Interviewer: The binder is a nanobody covering a mostly helical surface, and an adjoining loop, on maestro heat-like repeat-containing protein family member 7 from Galliformes.

The target sequence is: MDAVLWYKKGNIKETVHSVLLPLLFHMSDETPSVAQASGEALVACAKFLKWKELKQRAREEYIAAIRRCLLHQDKRTVEGYLWQSLPYLKDSQTSIRCEAVTFISEPNPRVPLWALPWQQ

The starting nanobody is: QVQLVESGGGLVQAGGSLRLSCTASGYTFPFFLRAWYRQAPGKERELVAAIIDDDDILYADSVKGRFTISRDNTKNTVSLQMDSLKPEDTAVYYCNAVSVEDPEKSVTVFWGQGTQVTVSS

Backbone model:
């Protein structure tokens, strides 16, 4: 199947959504220039998507808040992120592996947060 | 229904040891990921240690060399041996498990209720 045949004008937004997670993980890249570029790209993606909260958290470089923004999306979108994160559990960089574990283990925001044992 | 039950928490003096255990019921296959998290009062929950698949192990920098994570798939149990404990290790410790099911690209996350570890100075 030719991936180009599935590309449409309406899918540009979907393509930008698909790179949010890789960019988040590479903000923890051991190479400082890659980490910085990933954060800048994430800001640009958030700007394109008109996603104000994500843009603000990306400018602040607040990784935990960015993770929460992505996890606060609808169930199908979050399931897509979780699948996308699985290869990063085997990334050569320990920092990226740790971020992937943290992302996968974070509570799904569609579960009431007051029902989770770590919520006070 | 899958349930994770932690045990082994308690009060210990600095320099001491504890062993946490977490047994899963209602699930008979090995989980893709087993992990321990902790949350101290007023702080965000943080990853302590994880076993990914069968053999890939991660530790937070703050516990490397002091904590050892292990699993026993025949008892569906993950354990955390915590040695040389410090007051900074005081927290509620949570067991975590992740299953991956291919037919619908399902990634399912399970949490235990937590066990208190208190390290006195």
């Amino acid at each position: 199947m030719d991936a180009v045949l599935w590309y449409k004008k309406g899918n540009i937004k979907e393509t930008v959504h698909s790179v949010l997670l890789p960019l988040l993980f590479h903000m923890s890249d051991e190479t400082p220039s890659v980490a910085q570029a990933s954060g800048e790209a994430l800001v640009a993606c958030a700007k394109f998507l008109k996603w104000k909260e994500l843009k603000q958290r990306a400018r602040e470089e607040y990784i935990a808040a960015i993770r929460r923004c992505l996890l606060h999306q609808d169930k199908r979108t979050v399931e897509g992120y979780l699948w996308q994160s699985l290869p990063y559990l085997k990334d050569s960089q320990t920092s990226i592996r740790c971020e992937a574990v943290t992302f996968i283990s974070e509570p799904n925001p569609r579960v009431p947060l007051w029902a989770l044992p770590w919520q006070q | 229904q899958v349930q994770l039950v932690e045990s082994g928490g308690g009060l210990v003096q600095a320099g001491g040891s504890l062993r946490l255990s977490c047994t899963a019921s209602g699930y008979t296959f090995p989980f893709f990921l087993r992990a321990w998290y902790r949350q101290a009062p007023g702080k965000e929950r943080e990853l302590v240690a994880a076993i990914i698949d069968d053999d890939d192990i991660l530790y937070a920098d703050s516990v490397k060399g002091r904590f050892t994570i292990s699993r026993d798939n025949t008892k569906n149990t993950v354990s955390l041996q915590m040695d040389s404990l410090k007051p900074e290790d005081t927290a509620v410790y949570y067991c975590n498990a992740v299953s991956v099911e291919d037919p619908e690209k399902s990634v399912t996350v399970f949490w235990g209720q937590g066990t208190q570890v208190t390290v006195s100075s």

With both chains numbered sequentially, what meets what?

Designer: The binder's CDR1 and CDR2 cover a hydrophobic patch including target L89 and V101. CDR3 lies along target L82, W83, L86 and I104, while binder Y37, N96 and W111 hydrogen-bond to target S105. All structures and binding effects here are computed and would need confirming by experiment.

Interviewer: Is binding preserved, improved or reduced by D102->V/S106->R in CDR3?

Designer: Improved, the predictions say, so this mutant becomes the current lead. Valine only grazes target W83, as aspartate did. Arginine also brushes W83, where serine had no lasting contact, and binder V107 gains target I104. Neither substitution can be credited alone.

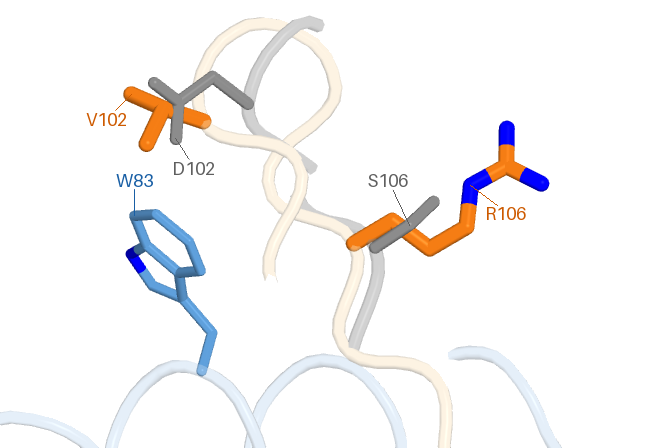
D102->V/S106->R near target W83, with old side chains gray, new ones orange and target residues blue. The close-ups each come from a single predicted structure, whose polar contacts are dashed; the discussion ignores those that don't recur across predictions.

Interviewer: Give me a call on I52->Y/N96->L: keep, cut or indifferent?

Designer: Cut; predicted binding worsens. In CDR2, tyrosine keeps target L89, bonds to its backbone and reaches K90, but gives up V101. In CDR3, leucine cannot make asparagine's hydrogen bond to target S105. Either loss could be responsible.

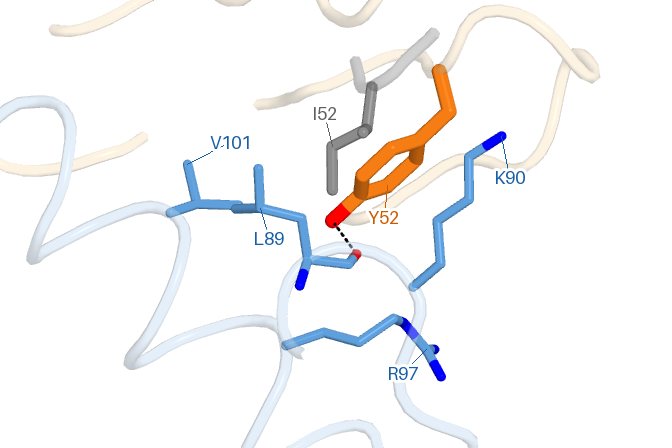
I52->Y with target L89, K90, R97 and V101.

Interviewer: Is L58->G worth pursuing?

Designer: No, it is predicted to bind far worse. This CDR2 leucine rests against target R97 and C98, and with glycine no reliable binding mode emerges. Removing the side chain probably leaves a gap and loosens the loop.

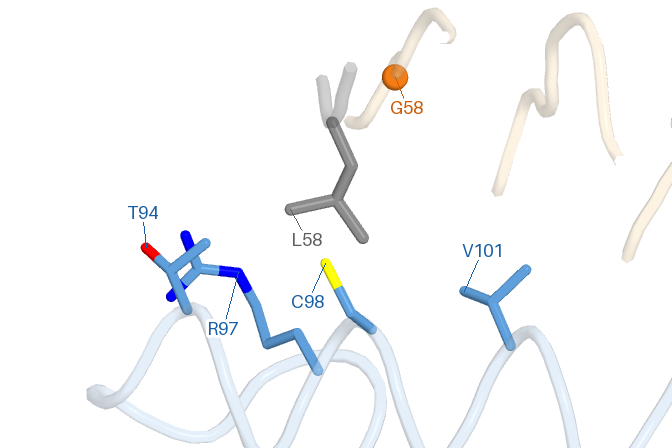
L58->G with target T94, R97, C98 and V101.

Interviewer: What happens to binding with L33->R/A50->D?

Designer: It is greatly reduced in the prediction, and the complex becomes uncertain. Binder L33 in CDR1 and A50 in CDR2 both touch target V101 in the current lead. Burying charges against that nonpolar side chain is probably costly.

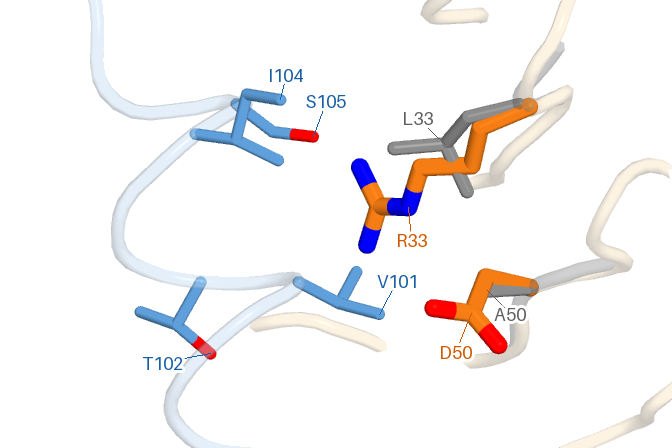
L33->R/A50->D laid onto the earlier design's pose, with target V101, T102, I104 and S105.

Interviewer: Keep or cut K105->M?

Designer: Cut; computed binding worsens. Methionine lies against target W83 just as this CDR3 lysine does. Binder V100 gains W83 and binder W111 gains target P117, while binder V107 loses target I104. Lysine's charge may suit the aromatic ring, but the contacts don't settle it.

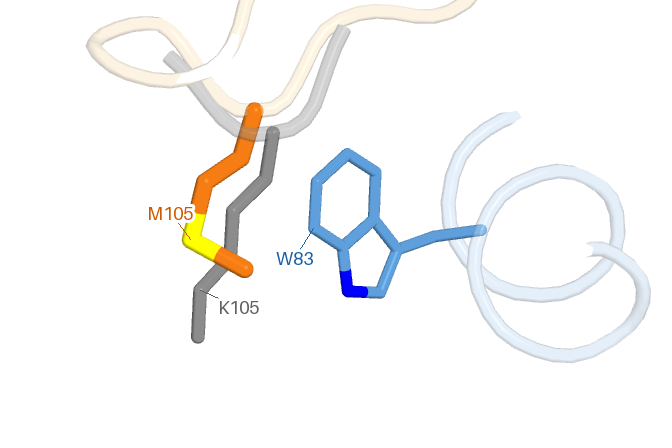
K105->M beside target W83.

Interviewer: Does F32->S/L33->G deserve a follow-up?

Designer: No, expected binding is much worse, and the nanobody has no convincing placement. In the current lead, binder F32 covers target L89 and binder L33 covers target V101. Shrinking both presumably strips CDR1 of the bulk that buries this patch.

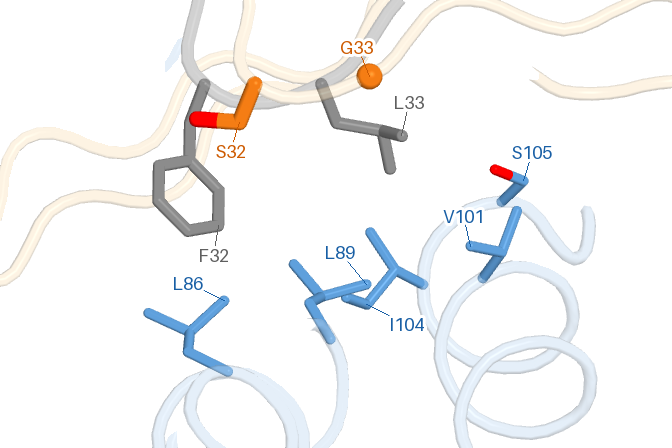
F32->S/L33->G with target L86, L89, V101, I104 and S105.

Interviewer: Does L58->Q preserve, improve or reduce binding?

Designer: It reduces predicted binding. Glutamine retains target R97 but loses C98, and the nanobody settles differently, giving up several other contacts. Together with the glycine result, that suggests this position needs both bulk and a nonpolar tip.

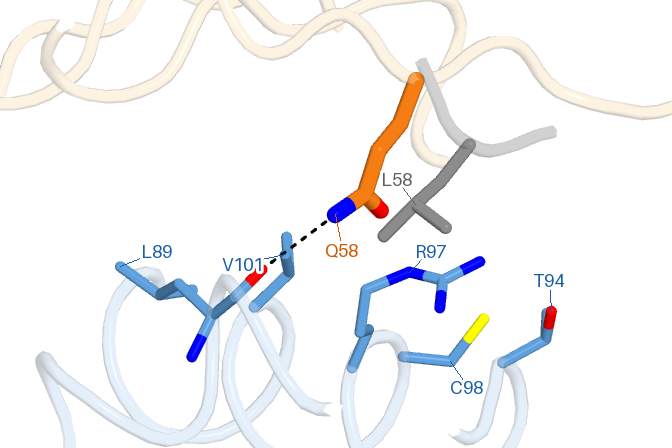
L58->Q with target L89, T94, R97, C98 and V101.

Interviewer: What's your call on V102->A?

Designer: Indifferent; modelled binding is about flat, and valine stays. Both side chains merely skim target W83, so there seems little to lose by trimming this CDR3 position.

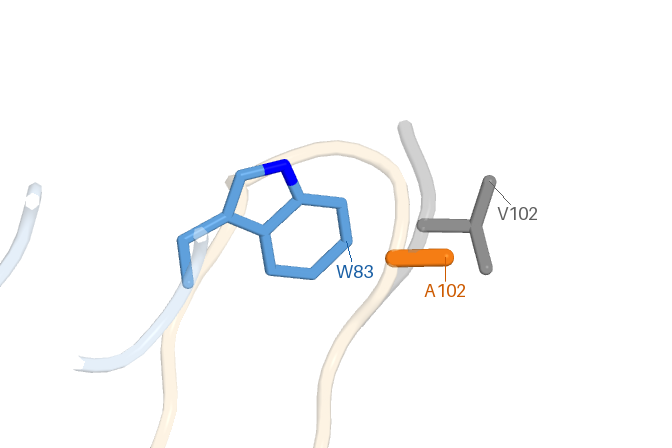
V102->A near target W83.

Interviewer: Is L33->S worth taking further?

Designer: No, it is predicted to bind worse. Leucine's contact with target V101 disappears, serine finds no lasting partner, and binder I52 loses V101 too. This single substitution suggests that a small polar group cannot cover that hydrophobic spot.

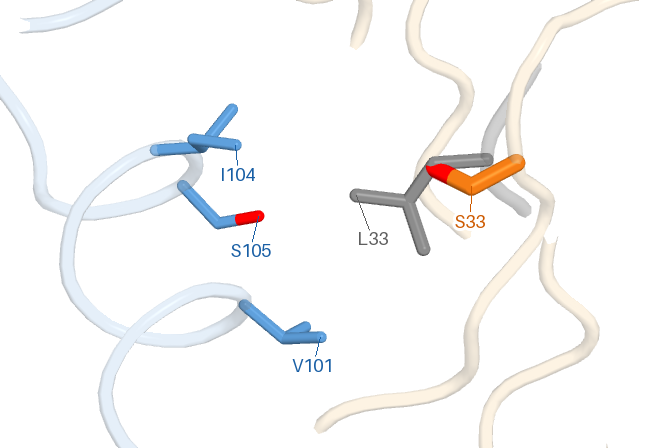
L33->S with target V101, I104 and S105.

Interviewer: How does binding respond to N96->P/R106->F?

Designer: It falls sharply in the prediction, leaving no trustworthy arrangement of the complex. Proline cannot supply asparagine's hydrogen bond to target S105 and may distort the base of CDR3. Phenylalanine replaces an arginine that only brushes target W83, but their effects can't be separated.

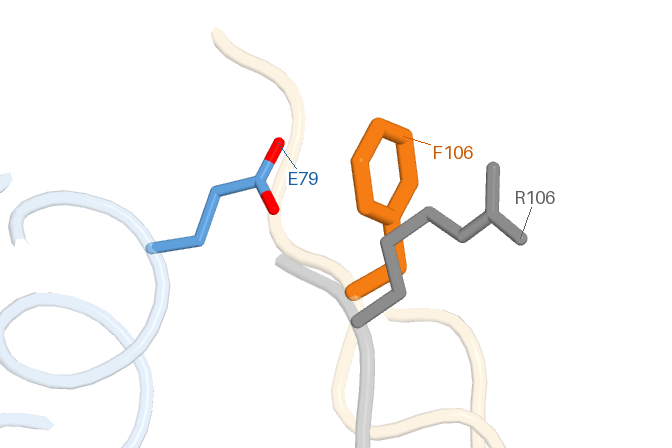
R106->F near target E79.

Interviewer: Keep, cut or indifferent on V98->A?

Designer: Keep; predicted binding improves, making this the current lead. Alanine in CDR3 has less contact with target I104 than valine, but binder F32 and V109 now reach it, and binder R106 forms a salt bridge with target E79. Some contacts go, including binder V100 with target L86. The smaller side chain may let its neighbours settle closer.

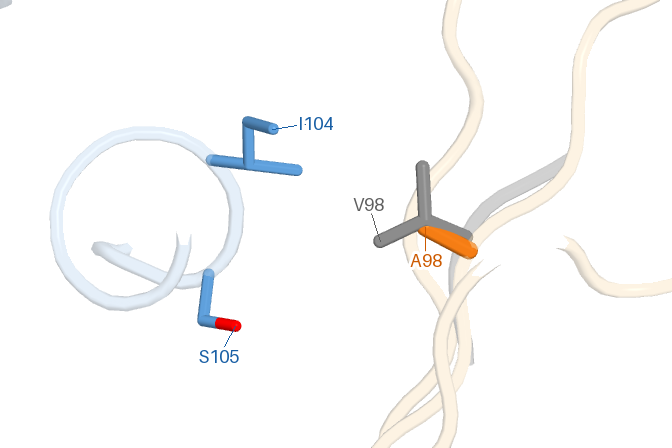
V98->A with target I104 and S105.

Interviewer: Would you pursue D53->N/D56->N?

Designer: Not for binding; the estimate is about unchanged, so both CDR2 aspartates stay. Position 53 loses its salt bridge to target K90, while position 56 goes from grazing target L89 to hydrogen-bonding with R97. Binder R106 also loses its bridge to target E79. The gain may offset the losses, or these charges may matter little.

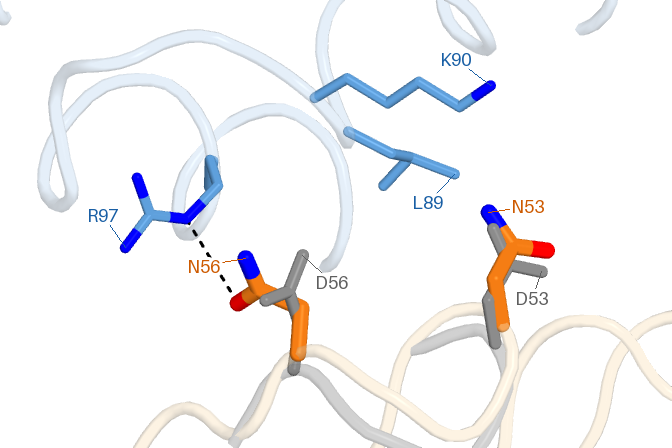
D53->N/D56->N with target L89, K90 and R97.

Interviewer: Is binding preserved, improved or reduced following N96->R?

Designer: Reduced, by the prediction. Like asparagine, arginine hydrogen-bonds to target S105, here through that residue's backbone. But the nanobody repositions, and framework Y37 loses its bond to S105 while framework W111 loses its packing there. The longer side chain probably crowds them.

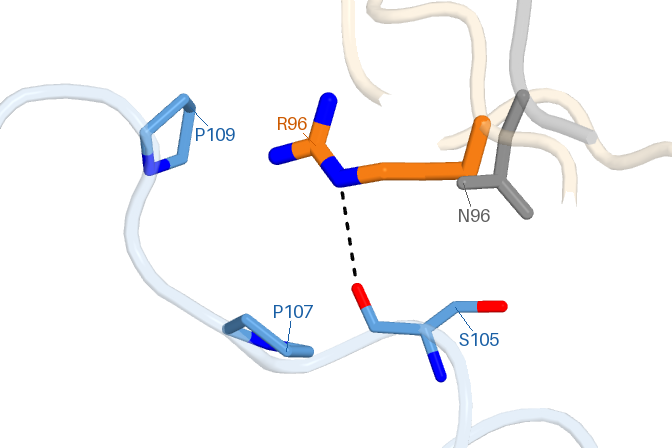
N96->R with target S105, P107 and P109.

Interviewer: Give me your verdict on L33->G/L58->V.

Designer: Cut; expected binding is far worse, with no dependable docked structure. In the current lead, binder L33 covers target V101 and I104, and binder L58 covers target R97 and C98. Shortening both likely undermines the packing, though this doesn't show whether valine alone would serve.

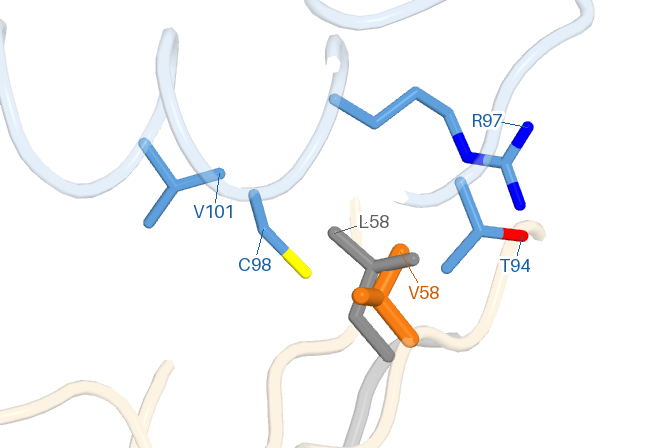
L58->V with target T94, R97, C98 and V101.

Interviewer: Is the I52->K/K105->A mutant worth pursuing?

Designer: No, predicted binding is much weaker, and its placement is unresolved. Lysine brings a charge where isoleucine meets target L89 and V101, while alanine removes the long chain lying against target W83. Both could plausibly hurt.

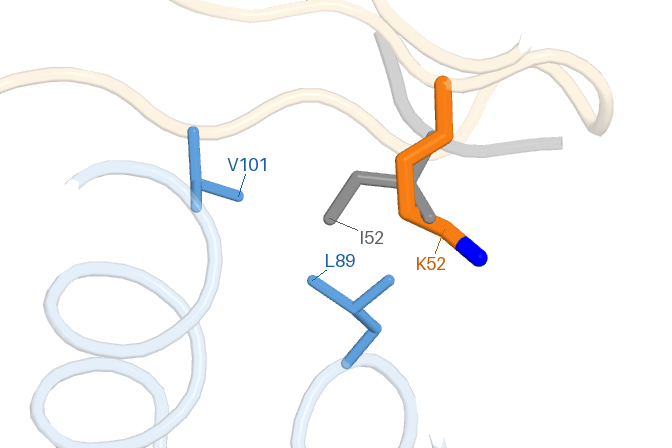
I52->K with target L89 and V101.

Interviewer: What does D56->E do to binding?

Designer: It is roughly preserved in the model, and aspartate stays. Where aspartate skims target L89, the longer glutamate reaches target R97 and forms a salt bridge. Water may compete for that pairing, so an added bridge need not be a net gain.

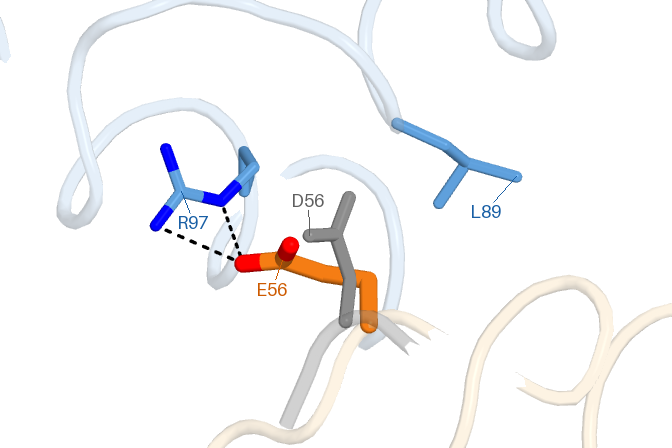
D56->E with target L89 and R97.

Interviewer: And your call on L33->F/V100->R?

Designer: Keep; computed binding improves, and this becomes the current lead. Phenylalanine retains leucine's contacts with target V101 and I104 and adds L89, plausibly filling the patch better. Arginine lies against target W83, where valine only skimmed W83 and L86. The nanobody moves somewhat: binder D53 loses its bridge to target K90, and binder R106 approaches the like-charged target K75. The credit belongs to the pair.

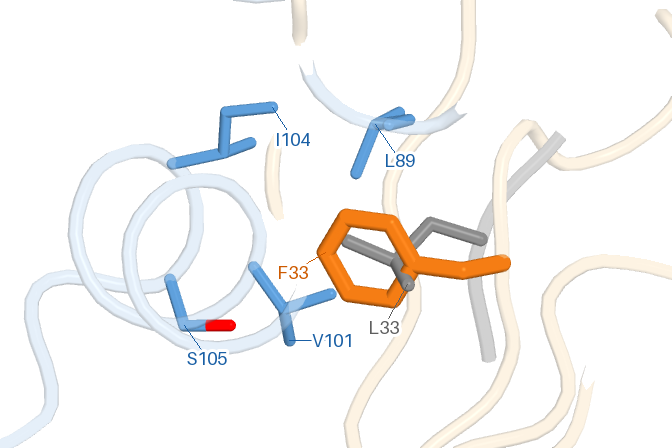
L33->F with target L89, V101, I104 and S105.

Interviewer: Which design comes out best overall?

Designer: That one, carrying L33->F/V98->A/V100->R/D102->V/S106->R. It is predicted to bind far better than the start, with a confidently modelled interface.

Its sequence is: QVQLVESGGGLVQAGGSLRLSCTASGYTFPFFFRAWYRQAPGKERELVAAIIDDDDILYADSVKGRFTISRDNTKNTVSLQMDSLKPEDTAVYYCNAASREVPEKRVTVFWGQGTQVTVSS

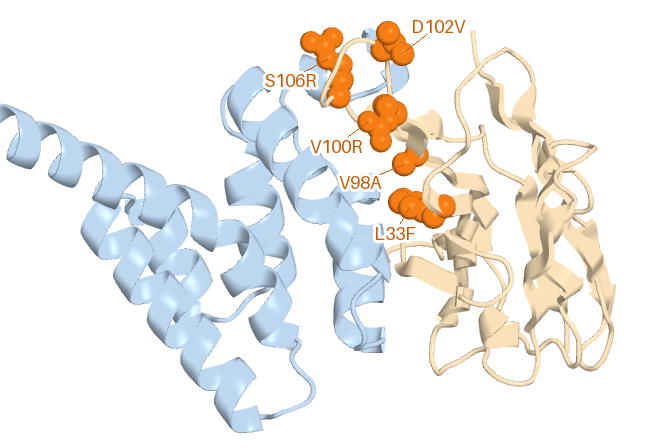
The whole final complex, with the target pale blue, the binder pale orange and side chains that differ from the start as orange spheres.

Interviewer: So what does this target want from a binder?

Designer: The predictions favor substantial hydrophobic side chains over target L86, L89, C98, V101 and I104: phenylalanine at binder 32, leucine or phenylalanine at 33, isoleucine at 52 and leucine at 58. Beside target S105, they favor a compact hydrogen-bonding residue at binder 96, accompanied by Y37 and W111, and a small one at 98. Near target W83 and E79, the best design uses long, positively charged side chains at binder 100, 105 and 106, though only 105 is tested alone. Binder 56 and 102 look tolerant.

Avoid shrinking the hydrophobic residues, putting polar or charged groups in their place, or crowding target S105. In these predictions, covering the nonpolar patch appears to matter more than adding salt bridges around it.